Mutations in a minibinder against a Gimesia carboxypeptidase regulatory-like domain-containing protein

The target is a carboxypeptidase regulatory-like domain-containing protein from Gimesia.

Target sequence: MKLQTCLMLILYSAAVIGLGGCNNQSTFERTQVEGVVTLNGNPVEQGVITFIPAGKGASAGAKIESGKFAIPKETGPSPGEYKVEIDSSIPTGKQILDTDGETMVTEYENGIPPRFNRQTELTVTLKEGNNQQLFDLETK

Starting binder sequence: EFVIEEFKRLLKKDGFKVIKDKDGNLVLKPIENDNPAKAYVLLKEILREYGEEKILEIVKEVQ

Predicted structure:
């Protein structure tokens, strides 16, 4: 019967009311950041996104998997302005000699243009709480 | 510096190898690891503060 289900919901509602005061804790908390990265409309399959503070502070980053990334709040960056660098290592299909001169290793190239990496033009402002970010990158 | 020592620790875990890509830029060899982003964060911080030569020095010391 639905009556017992309503009783359980009432108990959960009391806990939710008690959590209303948590707004005061967010003044010193880290941000949670998540989002999507595409290149020419295609998800970046594997990569790393790095948030580099424009001012003082520590950098943060996340692995990109299937075009998605997430930084949980527990390890997230402080609120502020950040430059964004996106890295993706793509095998060229060639083998080259390693620095030992004897071992063959896969050659890689960065699939992300420099204007989104080493010479990044990407900037974001991260705010307290959750931040949803979309990076629609193009090679042109 | 704490950044440099932490980077060395991550390299010693065998999870990462620093290589040059086709364009000569330093990148971390892609591997299946729990925290590739932390290593990239430290790499970029060292590059920004000390330059490429410091990364190569660290790699030679550790590997």
């Amino acid at each position: 019967m639905k009556l017992q289900t309503c009783l359980m919901l009432i108990l959960y509602s009391a806990a939710v009311i008690g959590l209303g005061g948590c707004n005061n804790q967010s003044t010193f908390e880290r941000t949670q950041v998540e989002g999507v990265v595409t290149l020419n409309g295609n998800p970046v399959e594997q990569g790393v996104i790095t948030f580099i503070p424009a001012g003082k502070g520590a950098s943060a980053g996340a692995k990109i998997e299937s075009g998605k990334f997430a930084i949980p709040k527990e390890t997230g960056p402080s609120p502020g302005e950040y430059k964004v660098e996106i890295d993706s290592s793509i095998p060229t299909g060639k083998q080259i000699l390693d620095t030992d001169g004897e071992t063959m290793v896969t050659e890689y190239e960065n699939g992300i243009p420099p204007r989104f990496n080493r010479q990044t033009e990407l900037t974001v402002t991260l705010k307290e709480g959750n931040n949803q970010q979309l990076f629609d990158l193009e090679t042109k | 510096e704490f950044v440099i020592e932490e980077f060395k620790r991550l390299l010693k875990k065998d999870g990462f190898k620093v290589i040059k890509d086709k364009d000569g830029n330093l990148v971390l060899k892609p591997i299946e690891n729990d925290n590739p982003a932390k290593a990239y964060v430290l790499l970029k911080e060292i590059l920004r503060e000390y330059g490429e030569e410091k990364i190569l020095e660290i790699v030679k010391e550790v590997q």

All the structures and effects described here are predictions from models, and none has been checked by experiment.

The first step puts Val41Asn into the starting binder, our initial parent, and predicted binding drops sharply. Val41, on the binder's second helix, rests against the target's Ser59 and Ala60, whereas the variant cannot be placed on the target with confidence. A polar amide is probably a poor substitute for a small hydrophobic group in this close contact. Valine stays.

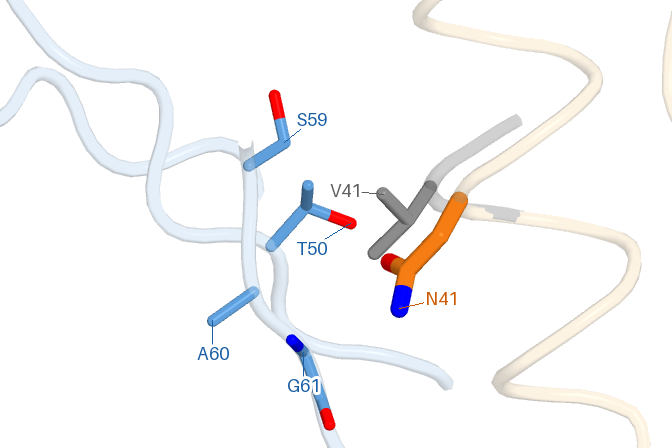
Val41Asn beside the target's Ser59, Ala60 and Gly61, with the old side chain in gray, the new one in orange and target residues in blue. Throughout, dashed lines are the polar contacts of just the one model drawn; a bond that most other predictions lack is treated as absent in the text.

Next come Lys44Thr and Arg48Pro together, and predicted affinity worsens. In the parent, Lys44 lies across the target's Thr50, Ile52 and Glu85 and forms salt bridges with Glu85 and Asp87, while the binder's Arg48 leans on that same Ile52. The variant has no reliable pose. Losing the salt bridges and putting proline in a helix could each do harm, and neither mutation is kept.

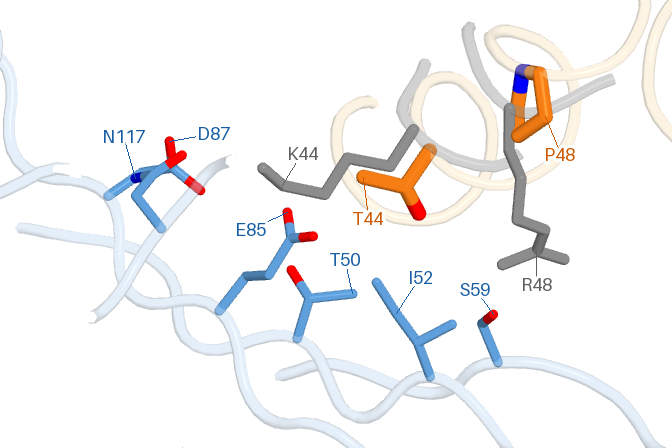
Lys44Thr and Arg48Pro, laid onto the parent's pose, near the target's Ile52, Glu85 and Asp87.

Lys44Ile alone is a predicted regression from the parent. No trustworthy pose emerges, so the reason has to be inferred: isoleucine might mimic the hydrocarbon stem of lysine, but it offers no charge to the target's Glu85 and Asp87. The parent stands.

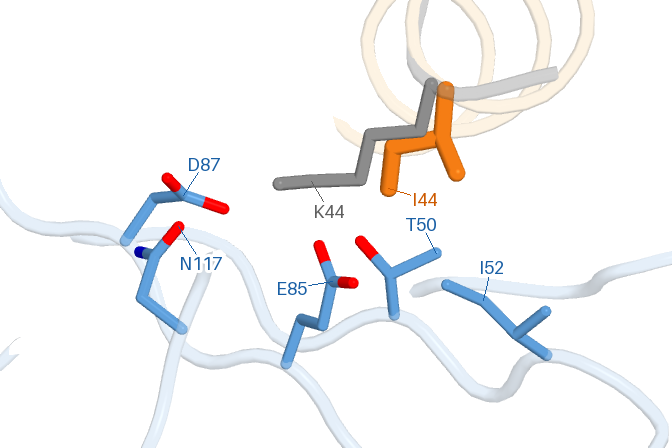
Lys44Ile, laid onto the parent's pose, with the target's Thr50, Ile52, Glu85 and Asp87.

Swapping in Tyr40Arg is expected to leave a weaker binder. Tyr40 sits on the second helix against the target's Val48 and Asp87. Arginine might look like a natural partner for that aspartate, but the model finds no convincing way to seat the variant, and the mutation is dropped.

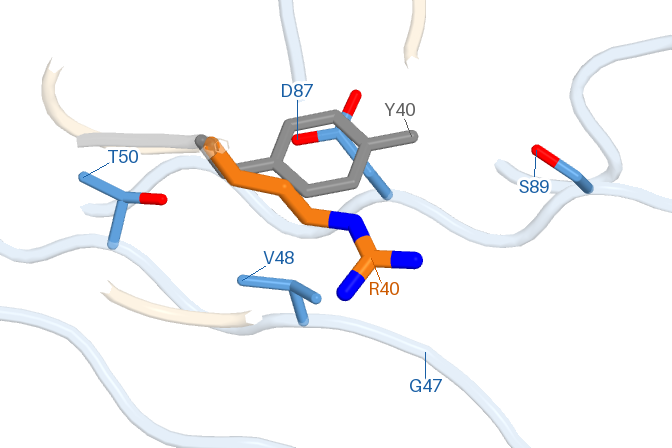
Tyr40Arg, laid onto the parent's pose, near the target's Val48, Thr50 and Asp87.

Lys44Asn amounts to a predicted setback. Asparagine makes no lasting contact with the target, so the salt bridges go. The binder also shifts, and its Glu45 loses both its packing against the target's Ser59 and its hydrogen bond to that residue's backbone. With hydrophobic and polar replacements both faring worse, the reach and charge of lysine seem to matter, and it is retained.

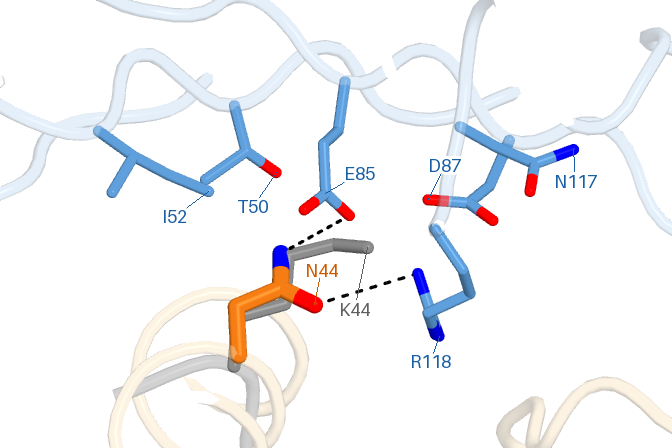
Lys44Asn with the target's Thr50, Ile52, Glu85 and Asp87.

With Asp21Gly, on the binder's first strand, predicted binding stays level. Asp21 only grazes the target's Tyr108, Glu109 and Asn110, and glycine just brushes Tyr108, while the binder's Lys22 picks up a contact with target Thr92. The aspartate apparently contributes little, and the parent is unchanged.

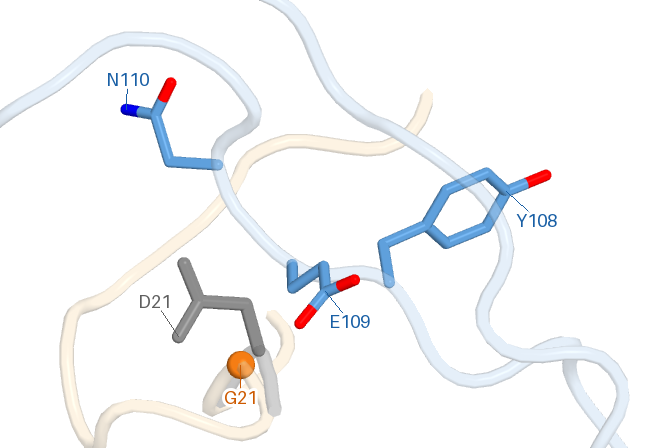
Asp21Gly beside the target's Tyr108, Glu109 and Asn110.

The next step is Asp21Trp, and predicted affinity is maintained. The large indole packs against the target's Tyr108, Glu109 and Asn110, which aspartate hardly reaches. The added contact brings no clear benefit, so tryptophan is not carried forward.

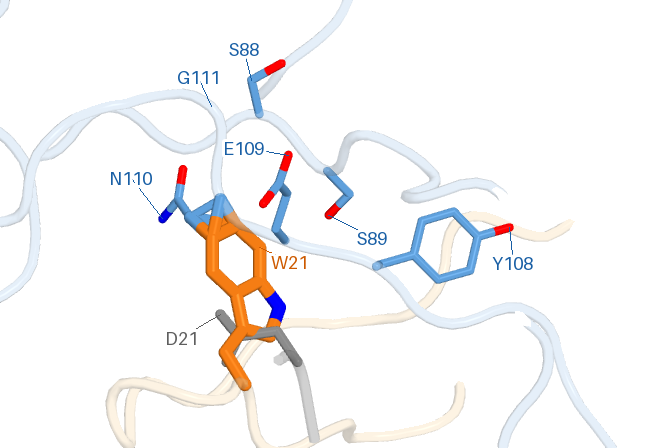
Asp21Trp with the target's Tyr108, Glu109 and Asn110.

Val27Ile, on the binder's second strand, is a predicted improvement on the parent. Valine makes only a glancing contact with the target's Ser89, whereas isoleucine, one carbon larger, reaches the target's Tyr108. It plausibly adds hydrophobic packing while keeping the branched shape that suits a strand. This variant becomes the parent.

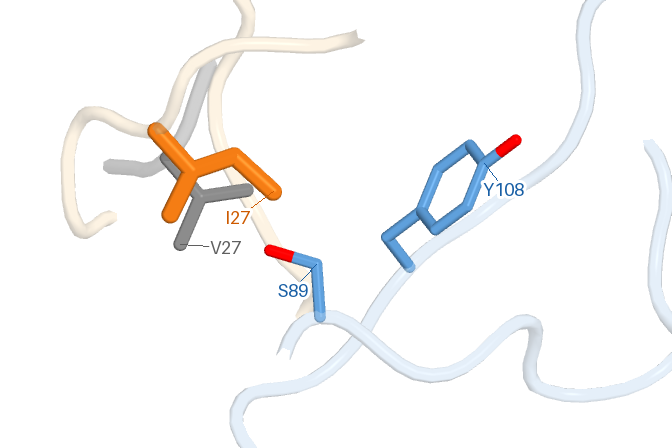
Val27Ile near the target's Ser89 and Tyr108.

Introducing Asp21Lys is expected to weaken binding. The lysine hydrogen-bonds to the backbone of the target's Tyr108 and lies against Glu109, and the binder's Gly24, Ile27 and Lys44 also gain contacts. However, the binder's Lys22 loses its backbone-to-backbone hydrogen bond with Tyr108, and its Asn25 lets go of target Arg118. Those losses may outweigh the gains, and Asp21 stays.

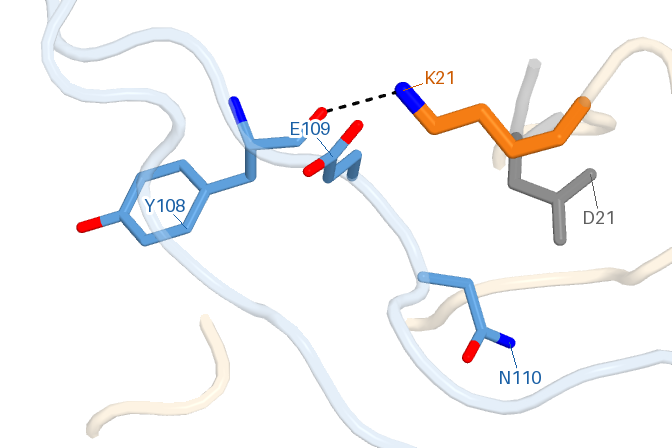
Asp21Lys, with the parent laid onto the new pose, beside the target's Tyr108, Glu109 and Asn110.

Tyr40Gln with Val41Tyr is a large predicted setback. The parent uses these neighbours to cover the target's Val48, Asp87, Ser59 and Ala60, and the variant has no dependable pose. A tyrosine may be too bulky for the space valine occupies, although the glutamine could share the blame. Both are discarded.

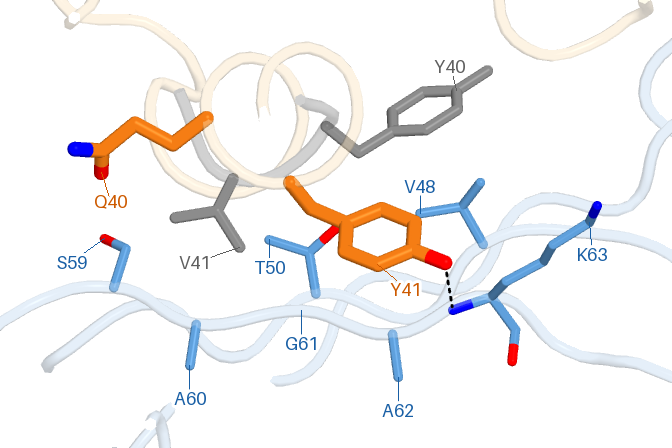
Tyr40Gln and Val41Tyr with the target's Val48, Thr50, Ser59 and Ala60.

The Tyr40Phe variant is modelled as engaging the target less strongly than the parent. Phenylalanine meets the target's Val48 and Asp87 just as tyrosine does, so the contacts do not explain the decline. The missing hydroxyl hints that a polar group is useful here. The parent stands.

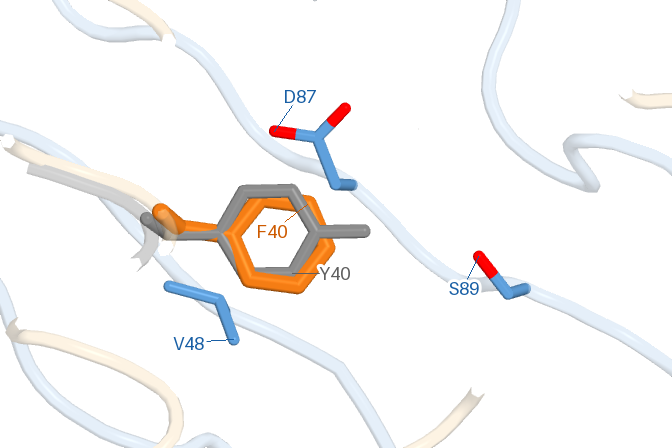
Tyr40Phe near the target's Val48, Asp87 and Ser89.

Given Leu28Tyr and Ala37Asp, predicted binding falls steeply. Leu28, on the binder's second strand, scarcely meets the target's Ser89, while Ala37, on the second helix, sits against target Ala62. The variant cannot be positioned reliably. Forcing a carboxylate into a snug contact between alanines is a plausible cause, but the mutations are not tested separately, and neither is kept.

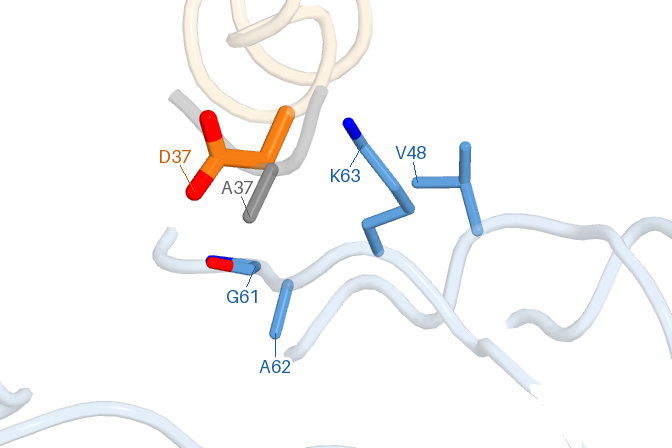
Ala37Asp beside the target's Gly61, Ala62 and Lys63.

Next is Tyr40Asn, and predicted affinity improves greatly. Asparagine keeps the contact with the target's Val48, gives up the one with Asp87 and forms a hydrogen bond to Thr50. Elsewhere, the binder's Lys22 settles against target Thr92, and its Lys44 no longer packs against target Glu85. An amide may suit this partly polar patch, though the new hydrogen bond need not account for the whole gain. Asn40 joins Ile27 in the parent.

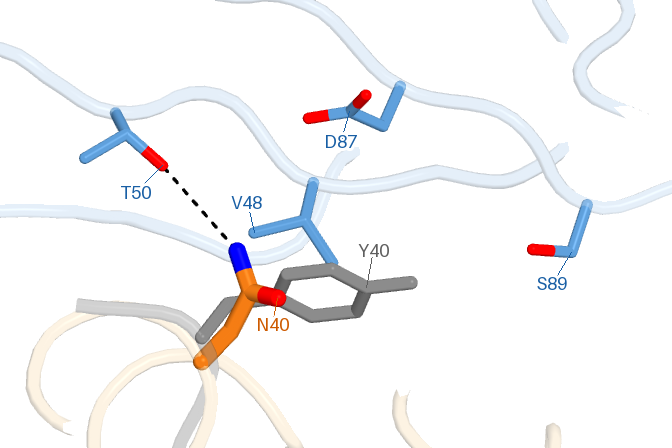
Tyr40Asn with the target's Val48, Thr50 and Asp87.

Ile19Tyr with Val41Ile is a severe predicted regression. On the binder's first strand, residue 19 leaves the target's Tyr108 for Val105, and Tyr108 now meets the binder's Ile27 and Lys29 instead of Pro30. Ile41 still rests on the target's Ser59 and Ala60, but the binder's Glu45 loses its packing with Ser59 and its hydrogen bond to that backbone. Extra bulk at either site could be responsible, and the pair is dropped.

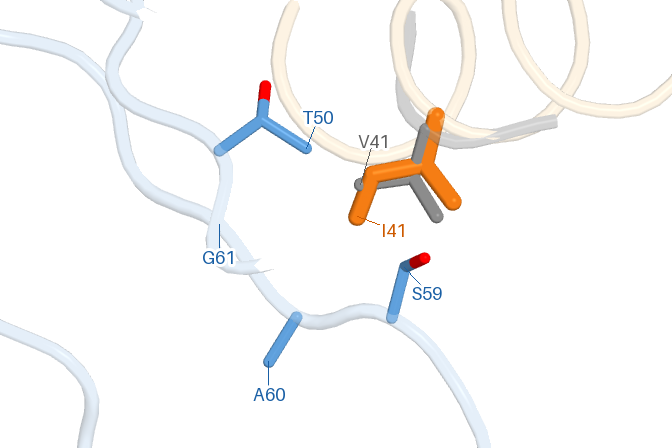
Val41Ile beside the target's Ser59, Ala60 and Gly61.

Swapping in Arg48Asn is expected to give a weaker binder. In this parent Arg48 only skims the target's Ile52 and Ser59, and the shorter asparagine holds no steady contact. The binder's Lys44 regains its packing with target Glu85, while the backbone of binder Asp34 loses a hydrogen bond to target Lys63. These modest changes explain the result only in part. Arginine stays.

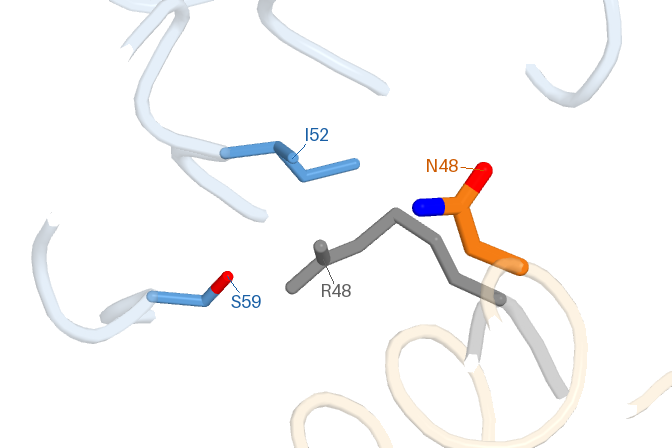
Arg48Asn near the target's Ile52 and Ser59.

Asn25Tyr and Pro36Phe together come out as a predicted improvement. On the binder's second strand, Tyr25 still lies against the target's Arg118 but lacks asparagine's hydrogen bond to it. Early in the second helix, Phe36 keeps proline's contact with target Val48 and loses the one with Lys63, which also loses its hydrogen bond to the binder's Asp34 backbone. An aromatic ring can pair well with either arginine or valine, so neither mutation can claim the credit. Both enter the parent.

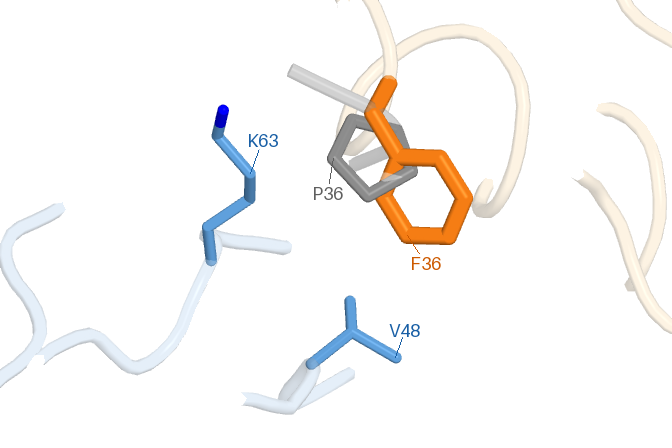
Pro36Phe with the target's Val48 and Lys63.

The variant with Asn33Asp and Glu45Asn is predicted to engage the target about as strongly as the parent. Asp33, in a binder loop, turns a faint contact with the target's Lys63 into a backbone hydrogen bond. Asn45 keeps a hydrogen bond to target Ser59 but lacks glutamate's packing and its bond to the backbone there. The binder's Ile27 regains contact with target Tyr108, while its Asn40 comes away from target Val48. The changes may offset one another, and the parent stands.

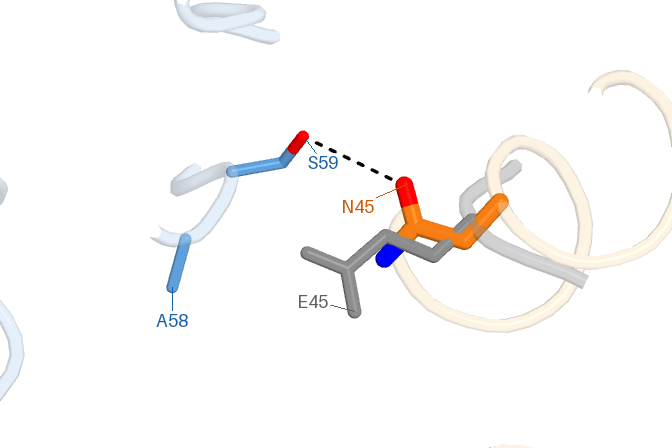
Glu45Asn beside the target's Ala58 and Ser59.

With Phe36Asn, predicted binding holds level. Asparagine hardly reaches the target's Val48, against which the ring packs, so that packing appears dispensable. The earlier gain from the pair may therefore owe more to Tyr25, or to removing proline, than to phenylalanine itself. The parent keeps Phe36.

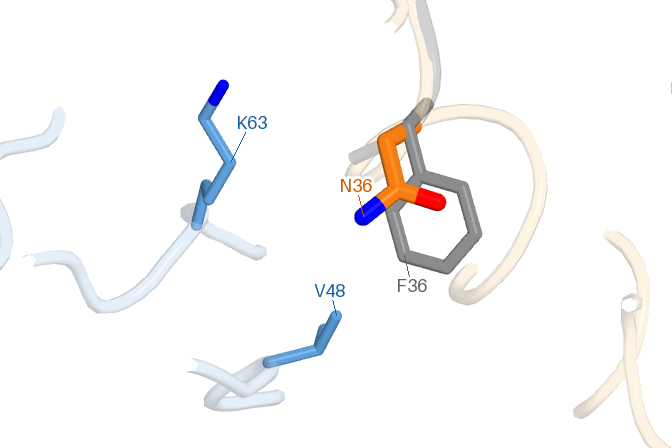
Phe36Asn near the target's Val48 and Lys63.

Then comes Asn40Trp, and predicted affinity is maintained. In this parent Asn40 touches the target's Val48 without the earlier hydrogen bond to Thr50. Tryptophan makes that bond and covers both Val48 and Asp87, and the binder's Ile27 again meets target Tyr108. In exchange, the binder's Lys44 loses its contact with Thr50, and its Glu45 loses a hydrogen bond to target Ser59. A large ring evidently fits, so small size alone is unlikely to explain asparagine's advantage over tyrosine. Asn40 is retained.

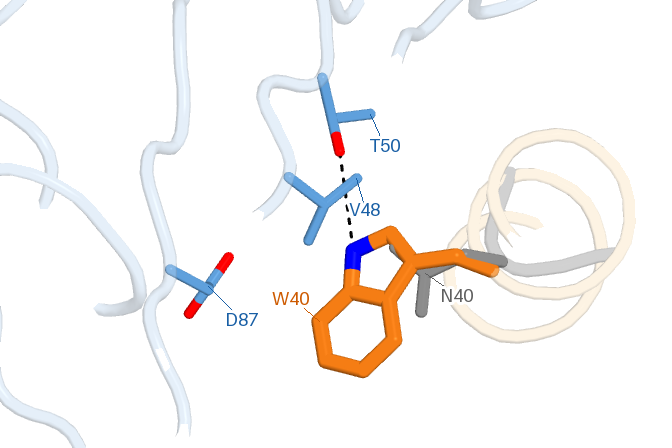
Asn40Trp with the target's Val48, Thr50 and Asp87.

The best design of the series carries Asn25Tyr, Val27Ile, Pro36Phe and Tyr40Asn. It is predicted to be far better than the start, and its interface is modelled with confidence.

Final binder sequence: EFVIEEFKRLLKKDGFKVIKDKDGYLILKPIENDNFAKANVLLKEILREYGEEKILEIVKEVQ

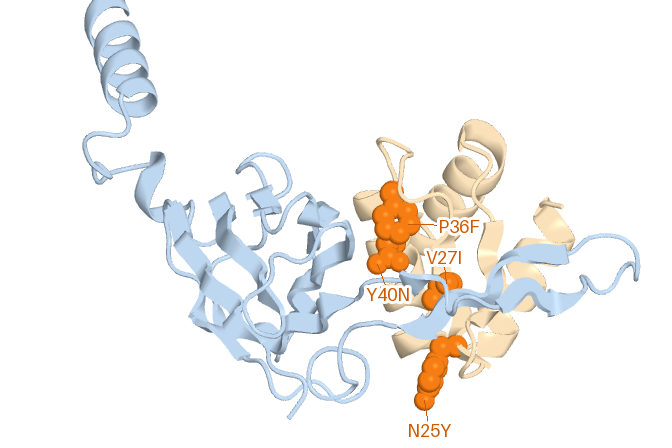
The whole final complex, with the target in pale blue, the binder in pale orange and the side chains that differ from the start as orange spheres.

The predictions favor a binder that lays its second helix across the target's strands and the loop around Ser59. They favor lysine at binder position 44, where it reaches the target's Glu85 and Asp87, and small hydrophobic residues nearby: Ala37 against target Ala62, and Val41 against target Ser59 and Ala60. The binder's Glu45 and Arg48 hydrogen-bond to that serine, and shortening the arginine to asparagine carries a predicted cost. At position 40, asparagine is preferred and tryptophan matches it, each able to touch the target's Val48 and, in some models, hydrogen-bond to its Thr50.

On the binder's strands and their connecting loop, the predictions favor Ile19 against the target's Tyr108, with the backbone of binder Lys22 bonded to that same residue. Isoleucine beats valine at 27, although its contact with Tyr108 comes and goes. Tyr25 lies against target Arg118, but its benefit is seen only alongside Pro36Phe. Position 36 accepts phenylalanine or asparagine, and position 21 tolerates glycine or tryptophan.

The predictions argue against uncharged replacements for Lys44, asparagine at 41, arginine or phenylalanine at 40, and lysine at 21. Larger residues at 41, aspartate at 37, tyrosine at 19 and proline at 48 also look risky, though the evidence for these comes only from paired mutations.